# Nanobody substitutions against a bacterial UPF0313 domain-containing protein

Target, a bacterial UPF0313 domain-containing protein: MFLPTTPEEFKKLGWDRADVLLVSGDSYIDSPFIGTAVIGRALTQAGFRVGIIAQPDVTSSADIGRLGEPRLFWGVTGGSIDSMVANYTASRKKRHSDDYTPGGVNDRRPDRAVIVYANLIRRYFKDTAPIVLGGIEASLRRVTHYDYWSDRLRRPILFDAKANYLLYGCLLYTSDGADERVGGSFGRCVLCS

Starting nanobody and first reference: QVQLVESGGGLVQAGGSLRLSCAASRYIDDFFLSAWFRRAPGKEREFVAAILSIDDRTYYADSVKGRFTISRDHAKNTVSLQMNSLRPEDTAVYYCAILVLSSSGGGFALYSYWGQGTRVTVSA

Structure prediction before any mutation:
Amino acid sequence: MFLPTTPEEFKKLGWDRADVLLVSGDSYIDSPFIGTAVIGRALTQAGFRVGIIAQPDVTSSADIGRLGEPRLFWGVTGGSIDSMVANYTASRKKRHSDDYTPGGVNDRRPDRAVIVYANLIRRYFKDTAPIVLGGIEASLRRVTHYDYWSDRLRRPILFDAKANYLLYGCLLYTSDGADERVGGSFGRCVLCS
Amino acid sequence: QVQLVESGGGLVQAGGSLRLSCAASRYIDDFFLSAWFRRAPGKEREFVAAILSIDDRTYYADSVKGRFTISRDHAKNTVSLQMNSLRPEDTAVYYCAILVLSSSGGGFALYSYWGQGTRVTVSA
């Protein structure tokens, strides 16, 4: 089952708004290997209305705003790989290809995608639902860290993105009784709401 | 395994009030939000209210906003739904849910617990 990504699909489903919108640096495909598709399907099976905004155009409100605001929260991720690792080589040269973009050309994922997407949401939607950060890019930056790309220490990404929550952990999730193994924690920032 | 047990359902006349409660069989300290859903006869399950674990911020479906209040008792590890000004349209089985969201390689991972439900009937 494909999750809705367009207003036309919302209309077909009879939705005026989603409960959750997932924003990702990866293209959207319905695959067990794409985390956005996996979690979106799980949320839908639980009864939530979930929409996907993959690789939004960051230059205007048209793309990020095409599904309106979610009722519960925005989920923001850089994708399956850190955006700086996806966009640059170890020698800091821009990569020309991106396996997680249609056509393989590296022309959709912004540098520091988690920060960019969170800021884009906040810029176009005042007083919107909480922004929840997740994925490897956010998890690696949950505390003060050395940033190779700028060669300096940076504060936790939650502050740079001005987001409400950061999720991290090693939890394995399944739908029924197999979900007894719950481990992990999340960082919080009440000042970012 | 964690079990959620709802209580407080029953029969009430329109305009009346009920308070639902949801207790977990053991403490869950890594959850992201608690929520109430409901299913009316012949309809799909729908969202009612949610409360975030970190700061108790609340969210409500438009149909219940201003009439229902979700709250948590941290000491008892319970979530409650105060339902005021009840209408016949509020007749449904009410389900408690707890969601645990975590980070995984491709984004987010979901883990959820659901109760068996408690029936609320609002007579005209």
């Amino acid at each position: 089952m494909f999750l809705p990504t367009t207003p036309e699909e919302f209309k077909k489903l009879g939705w005026d708004r989603a409960d959750v919108l997932l924003v990702s640096g990866d293209s959207y495909i319905d695959s067990p290997f794409i985390g956005t598709a996996v979690i979106g399907r799980a949320l839908t099976q639980a009864g939530f209305r979930v929409g996907i905004i993959a690789q939004p155009d960051v230059t205007s409100s048209a793309d990020i705003g095409r599904l309106g605001e979610p009722r519960l929260f925005w989920g923001v991720t850089g994708g399956s790989i850190d955006s700086m690792v996806a966009n640059y080589t170890a020698s800091r040269k821009k990569r020309h290809s991106d396996d997680y973009t249609p056509g393989g050309v590296n022309d959709r994922r912004p540098d520091r995608a988690v920060i960019v997407y969170a800021n884009l949401i906040r810029r176009y939607f005042k007083d919107t639902a909480p922004i929840v950060l997740g994925g490897i890019e956010a998890s690696l930056r949950r505390v003060t860290h050395y940033d190779y790309w700028s060669d300096r220490l940076r504060r936790p990404i939650l502050f740079d993105a001005k987001a409400n929550y950061l999720l991290y952990g090693c939890l394995l999730y399944t739908s029924d009784g197999a979900d007894e193994r719950v481990g992990g924690s999340f960082g919080r920032c009440v000042l970012c709401s | 395994q964690v079990q959620l047990v709802e209580s407080g359902g029953g029969l009430v006349q329109a305009g009346g009030s009920l308070r639902l409660s949801c207790a977990a069989s053991r403490y869950i300290d890594d959850f992201f939000l608690s929520a109430w859903f409901r299913r009316a006869p012949g309809k799909e399950r729908e969202f009612v209210a949610a409360i975030l674990s970190i700061d108790d911020r609340t969210y409500y479906a438009d149909s219940v906003k201003g009439r229902f209040t979700i709250s948590r008792d941290h000491a008892k590890n319970t979530v409650s739904l105060q339902m005021n000004s009840l209408r016949p349209e509020d007749t449904a089985v009410y389900y408690c849910a707890i969601l645990v969201l975590s980070s995984s390689g491709g984004g987010f991972a979901l883990y959820s617990y659901w109760g068996q439900g408690t029936r609320v009937t609002v007579s005209a």

All structures and outcomes were predicted computationally, not measured.

## I54V

The binder was altered by I54V in CDR2, where isoleucine had contacted target Y165 and V190. Its predicted grip stayed about the same, and the reference was kept. In a shifted pose, valine met target Y165 and T174, suggesting that a smaller branched side chain sufficed.

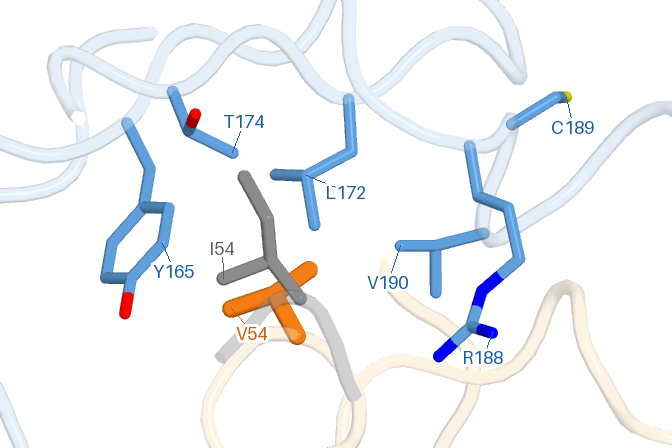
I54V (old side chain gray, new orange) with target residues in blue, including Y165, T174 and V190. Here and below, any dashes link polar atoms that lie close in one sampled model; the description keeps to bonds found in a majority of the models.

## D55Y/G106Q

D55 in CDR2 had no stable contact, while G106 in CDR3 grazed the target around G35 and S80. D55Y/G106Q was predicted to be binding-neutral and was not retained. The pose shifted, but Y55 remained unengaged and Q106 only brushed the target, which may explain the tolerance.

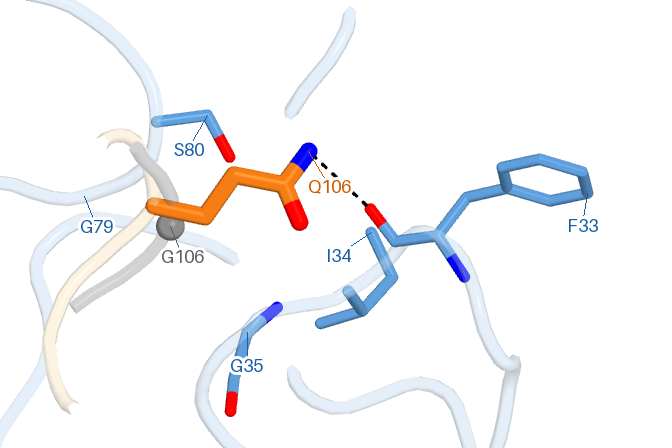
G106Q with target F33, G35 and S80.

## F31L/Y111K

F31 in CDR1 lacked a steady partner, and Y111 in CDR3 rested on target Y173. In the model, F31L/Y111K appeared to be neutral, leaving the reference unchanged. Neither new residue engaged the target in the shifted pose, so the aromatic contact seemed dispensable.

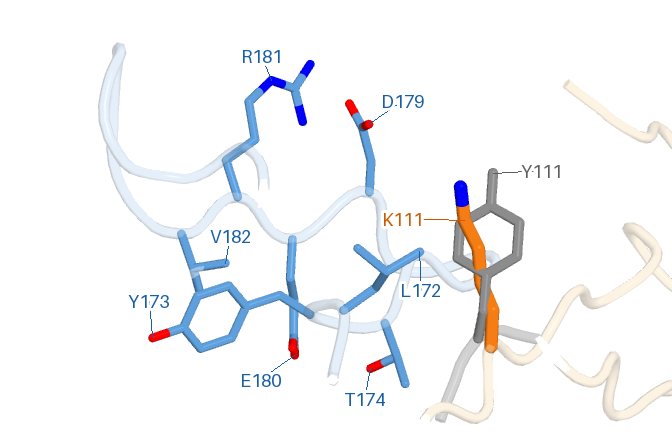
Y111K with target Y173, D179 and E180.

## L99D/F108Y

In CDR3, L99 touched target F48, and F108 occupied a hydrophobic pocket including target I39, V76, V132 and L167. L99D/F108Y seemed to leave predicted affinity far lower. No reliable pose emerged. Burying a charge or a hydroxyl could have been costly, but the two were not separated.

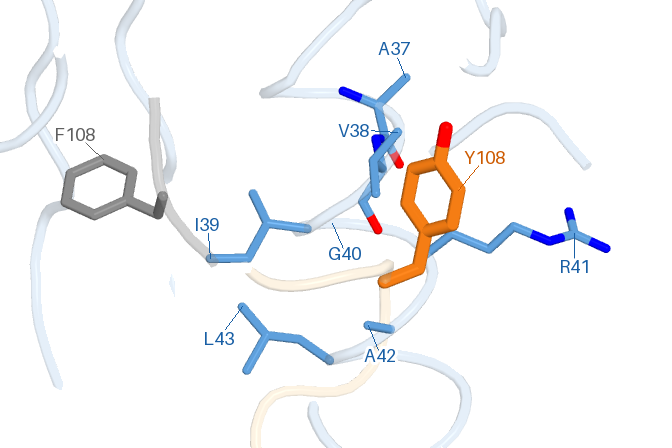
F108Y, with the mutant laid onto the earlier pose, near target I39, A42 and L43.

## A50T

A50T replaced a CDR2 alanine that grazed target L72. The predicted grip tightened, and this mutant became the reference. Threonine packed against target F48, plausibly filling space that alanine left empty. The pose shifted: binder V2 and I28 reached target V190, while binder F32 left target F73, V132 and Y165.

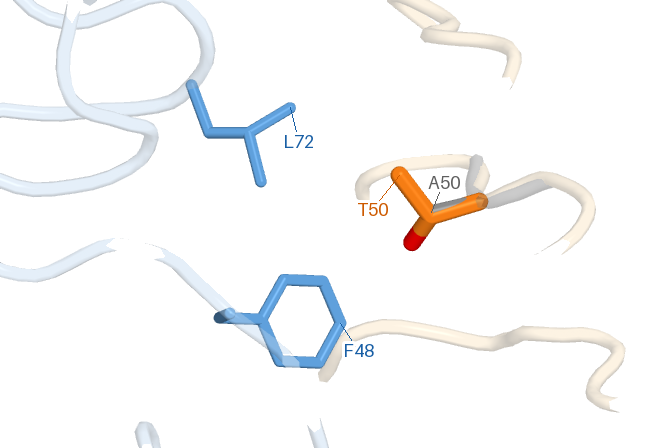
A50T, with the old binder laid onto the new pose, beside target F48 and L72.

## L101A

L101 in CDR3 lay against target I39, F73 and L167. L101A was a large predicted loss for binding. The mutant could not be placed with confidence, probably because a methyl group could not span this hydrophobic patch.

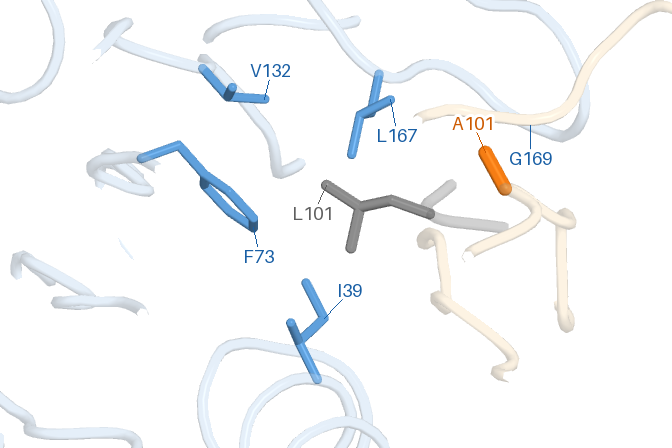
L101A with target I39, F73 and L167.

## I28V/I54Y

I28 in CDR1 touched target V190, while I54 contacted target P130 and Y165, its backbone hydrogen-bonding to the latter. In the model, I28V/I54Y appeared to compromise binding. The pose shifted, V28 disengaged, and Y54 met target Y165 and L172 without that bond. Either lost interaction could have contributed.

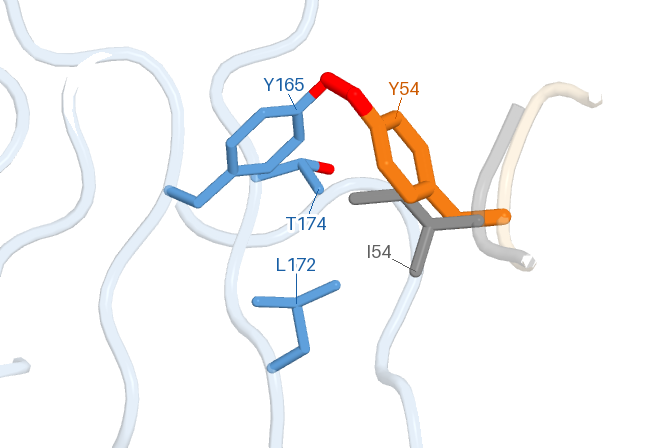
I54Y, with the old binder laid onto the new pose, beside target Y165, L172 and T174.

## Y27D

Y27 in CDR1 only brushed target R188. Y27D seemed to leave predicted affinity lower. Aspartate found no stable partner, and binder V2, I28 and D29 lost packing around target G187 and V190, suggesting an indirect effect through CDR1 placement.

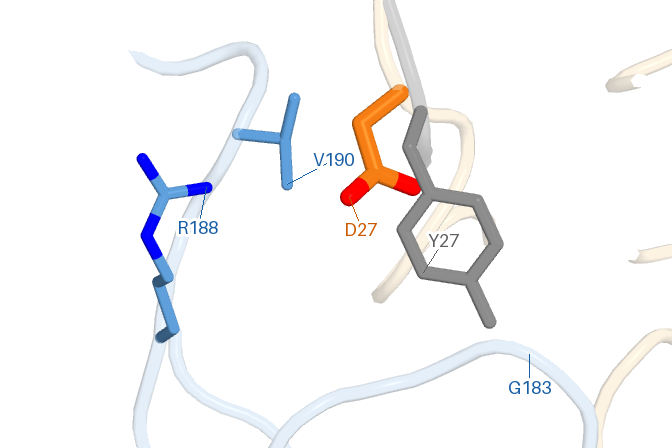
Y27D with target G183, R188 and V190.

## F108L/Y111L

F108L/Y111L replaced the pocket phenylalanine and a tyrosine that now lay on target L191. The predicted grip loosened. In a shifted pose, L108 kept only target I39 and L111 had no steady contact. Leucine probably underfilled the pocket, although its effect was not isolated.

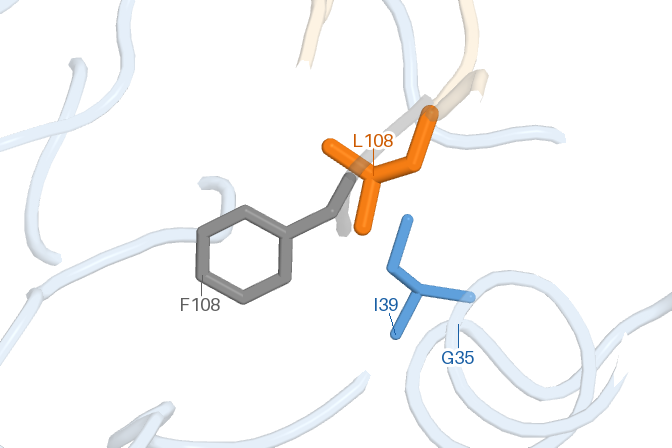
F108L, with the old binder laid onto the new pose, beside target G35 and I39.

## I28N/L110Y

I28 contacted target V190, and L110 in CDR3 sat against the target helix bearing I39, A42 and L43. I28N/L110Y was a large predicted loss for binding. No dependable pose remained. Polarity at position 28 or crowding against the helix could have been responsible.

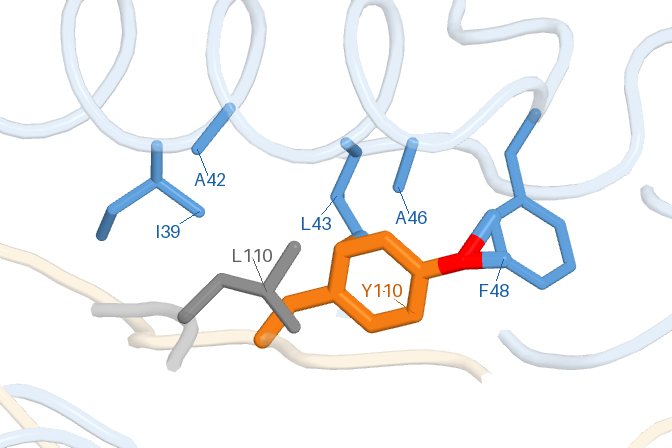
L110Y with target I39, A42 and L43.

## L101T/Y113P

L101 covered target I39, F73 and L167, while Y113 in CDR3 touched target V190 and L191. By computation, L101T/Y113P appeared to weaken binding. The binder adopted a different pose, with T101 unengaged and P113 grazing target S175. Reduced hydrophobic bulk and proline's backbone constraint were both plausible causes.

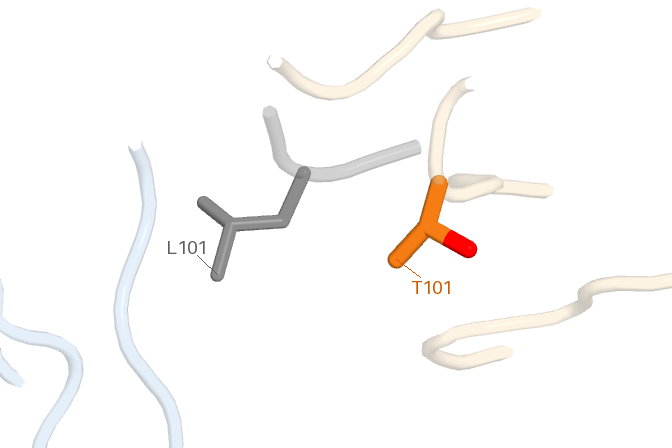
L101T, with the old binder laid onto the new pose and no target residue near enough to draw.

## L101S/G106S

L101 covered the same patch, and the G106 backbone hydrogen-bonded to target T77. L101S/G106S seemed to leave predicted affinity far lower. Both serines only skimmed the target in a shifted pose, and the bond disappeared. Given L101A, the missing leucine was a likely contributor.

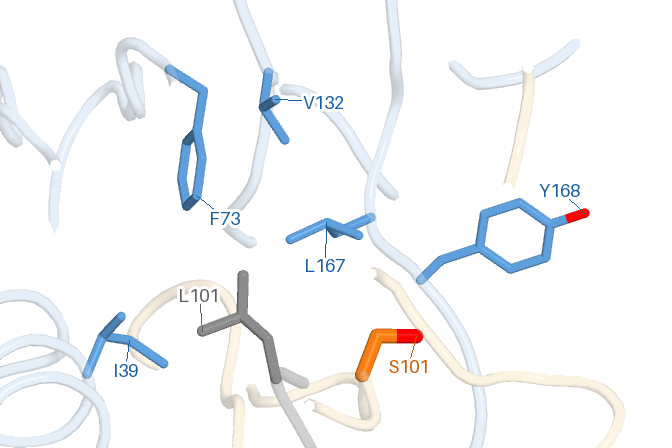
L101S with target I39, F73 and L167.

## I54V/Y111K

I54V/Y111K replaced the isoleucine on target P130 and Y165 and the tyrosine on target L191. The predicted grip tightened, making this the reference. V54 kept its packing against target Y165, and K111 was unengaged. Elsewhere, binder F31 reached target Y165, and framework R45 and W114 engaged target A46. Both substitutions had appeared in neutral mutants, so the benefit may have depended on their pairing or on A50T.

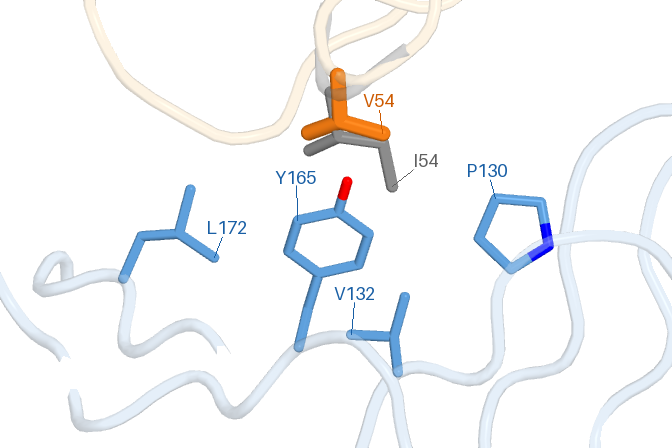
I54V with target P130, V132, Y165 and L172.

## V54S

V54 rested on target Y165. V54S was a predicted loss for binding. Serine still touched that tyrosine, so the contacts alone offered no explanation, though a small polar side chain may have covered the ring less well.

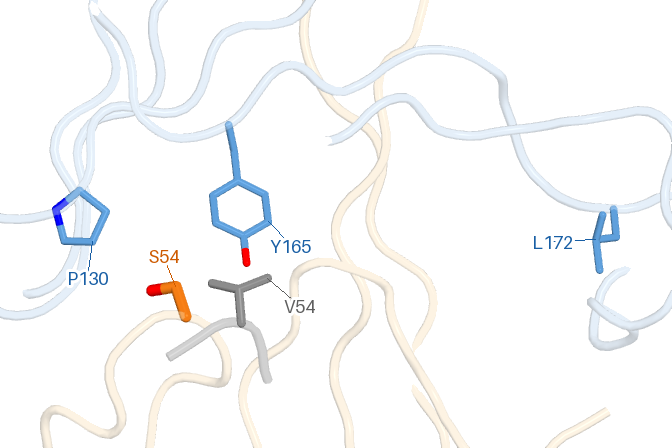
V54S with target P130, Y165 and L172.

## R26L/D30V

In CDR1, R26 grazed target S193, and D30 skimmed a surface including target C170, L172 and V190. In the model, R26L/D30V appeared to boost binding and became the reference. L26 had no steady partner, and V30 lightly touched target C170, L172, G183 and L191. These contacts explained little, although removing a charge beside largely nonpolar surface may have helped.

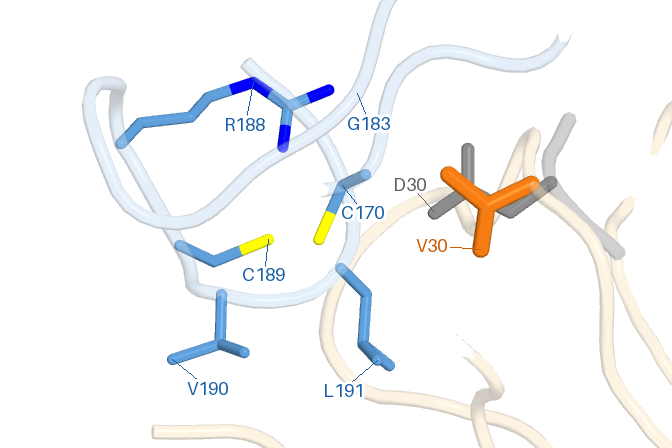
D30V with target C170, G183, V190 and L191.

## D29Q/F108Y

D29 in CDR1 formed a salt bridge with target R181, and F108 filled its pocket. D29Q/F108Y seemed to leave predicted affinity far lower. The pose shifted, and Q29 merely brushed target V182. Y108 hydrogen-bonded to the backbone of target V76, V132 and G134, apparently without offsetting the lost salt bridge or the altered packing.

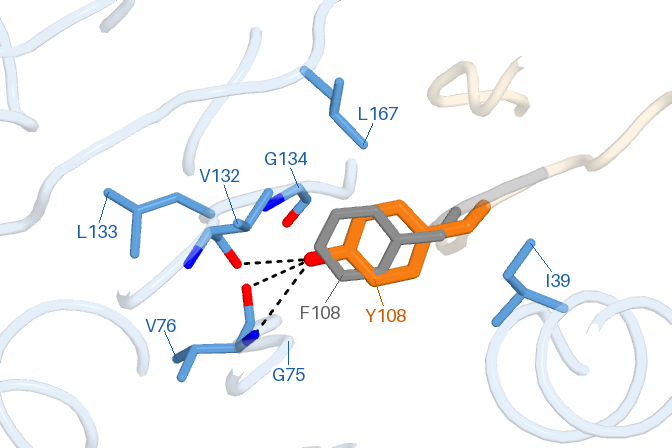
F108Y with target I39, V76, V132, G134 and L167.

## L52G/Y113W

L52G/Y113W replaced a CDR2 leucine grazing target L72, F73 and P130, and the tyrosine on target L191. The predicted grip loosened greatly. G52 made no stable contact, while W113 kept target L191. These small changes did not explain the loss, which may have reflected glycine's flexibility or tryptophan's bulk.

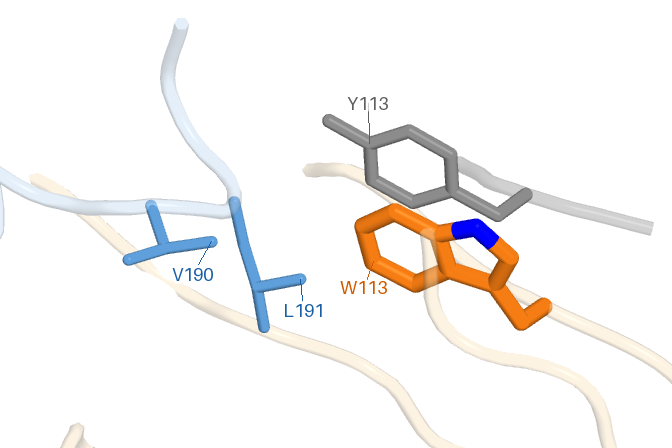
Y113W with target V190 and L191.

## R26L/D30V/A50T/I54V/Y111K

The best design carried these retained substitutions and was predicted to bind far better than the start, with a confidently modelled interface.

Final sequence: QVQLVESGGGLVQAGGSLRLSCAASLYIDVFFLSAWFRRAPGKEREFVATILSVDDRTYYADSVKGRFTISRDHAKNTVSLQMNSLRPEDTAVYYCAILVLSSSGGGFALKSYWGQGTRVTVSA

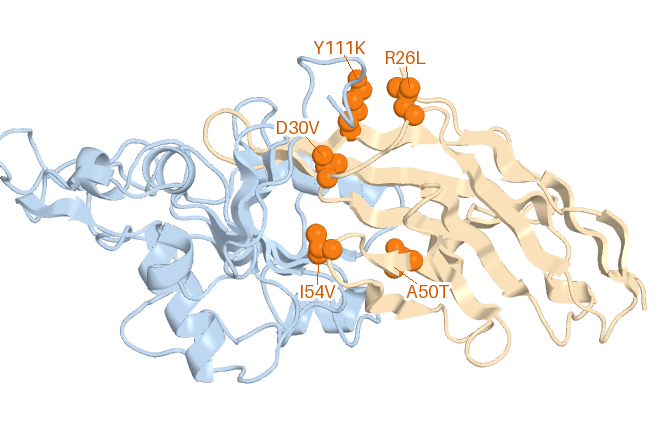
The final complex, with the target pale blue, the binder pale orange and side chains that differ from the start as orange spheres.

The predictions favored a hydrophobic CDR3 core: L101 over target I39, F73 and L167, F108 in the adjoining pocket, L110 on the helix and L99 on target F48. Only L101 was tested alone. In CDR2, they favored threonine over alanine at position 50, against target F48, and a branched aliphatic residue at 54, against target Y165. In CDR1, the preferred design kept Y27, I28 and the D29 salt bridge to target R181, and paired nonpolar residues at 26 and 30. Position 111 did not need an aromatic ring.

The predictions disfavored small or polar residues at 101, serine at 54 and aspartate at 27. Paired substitutions also argued, less conclusively, against replacing F108, charging position 99, enlarging 110 or placing glycine at 52.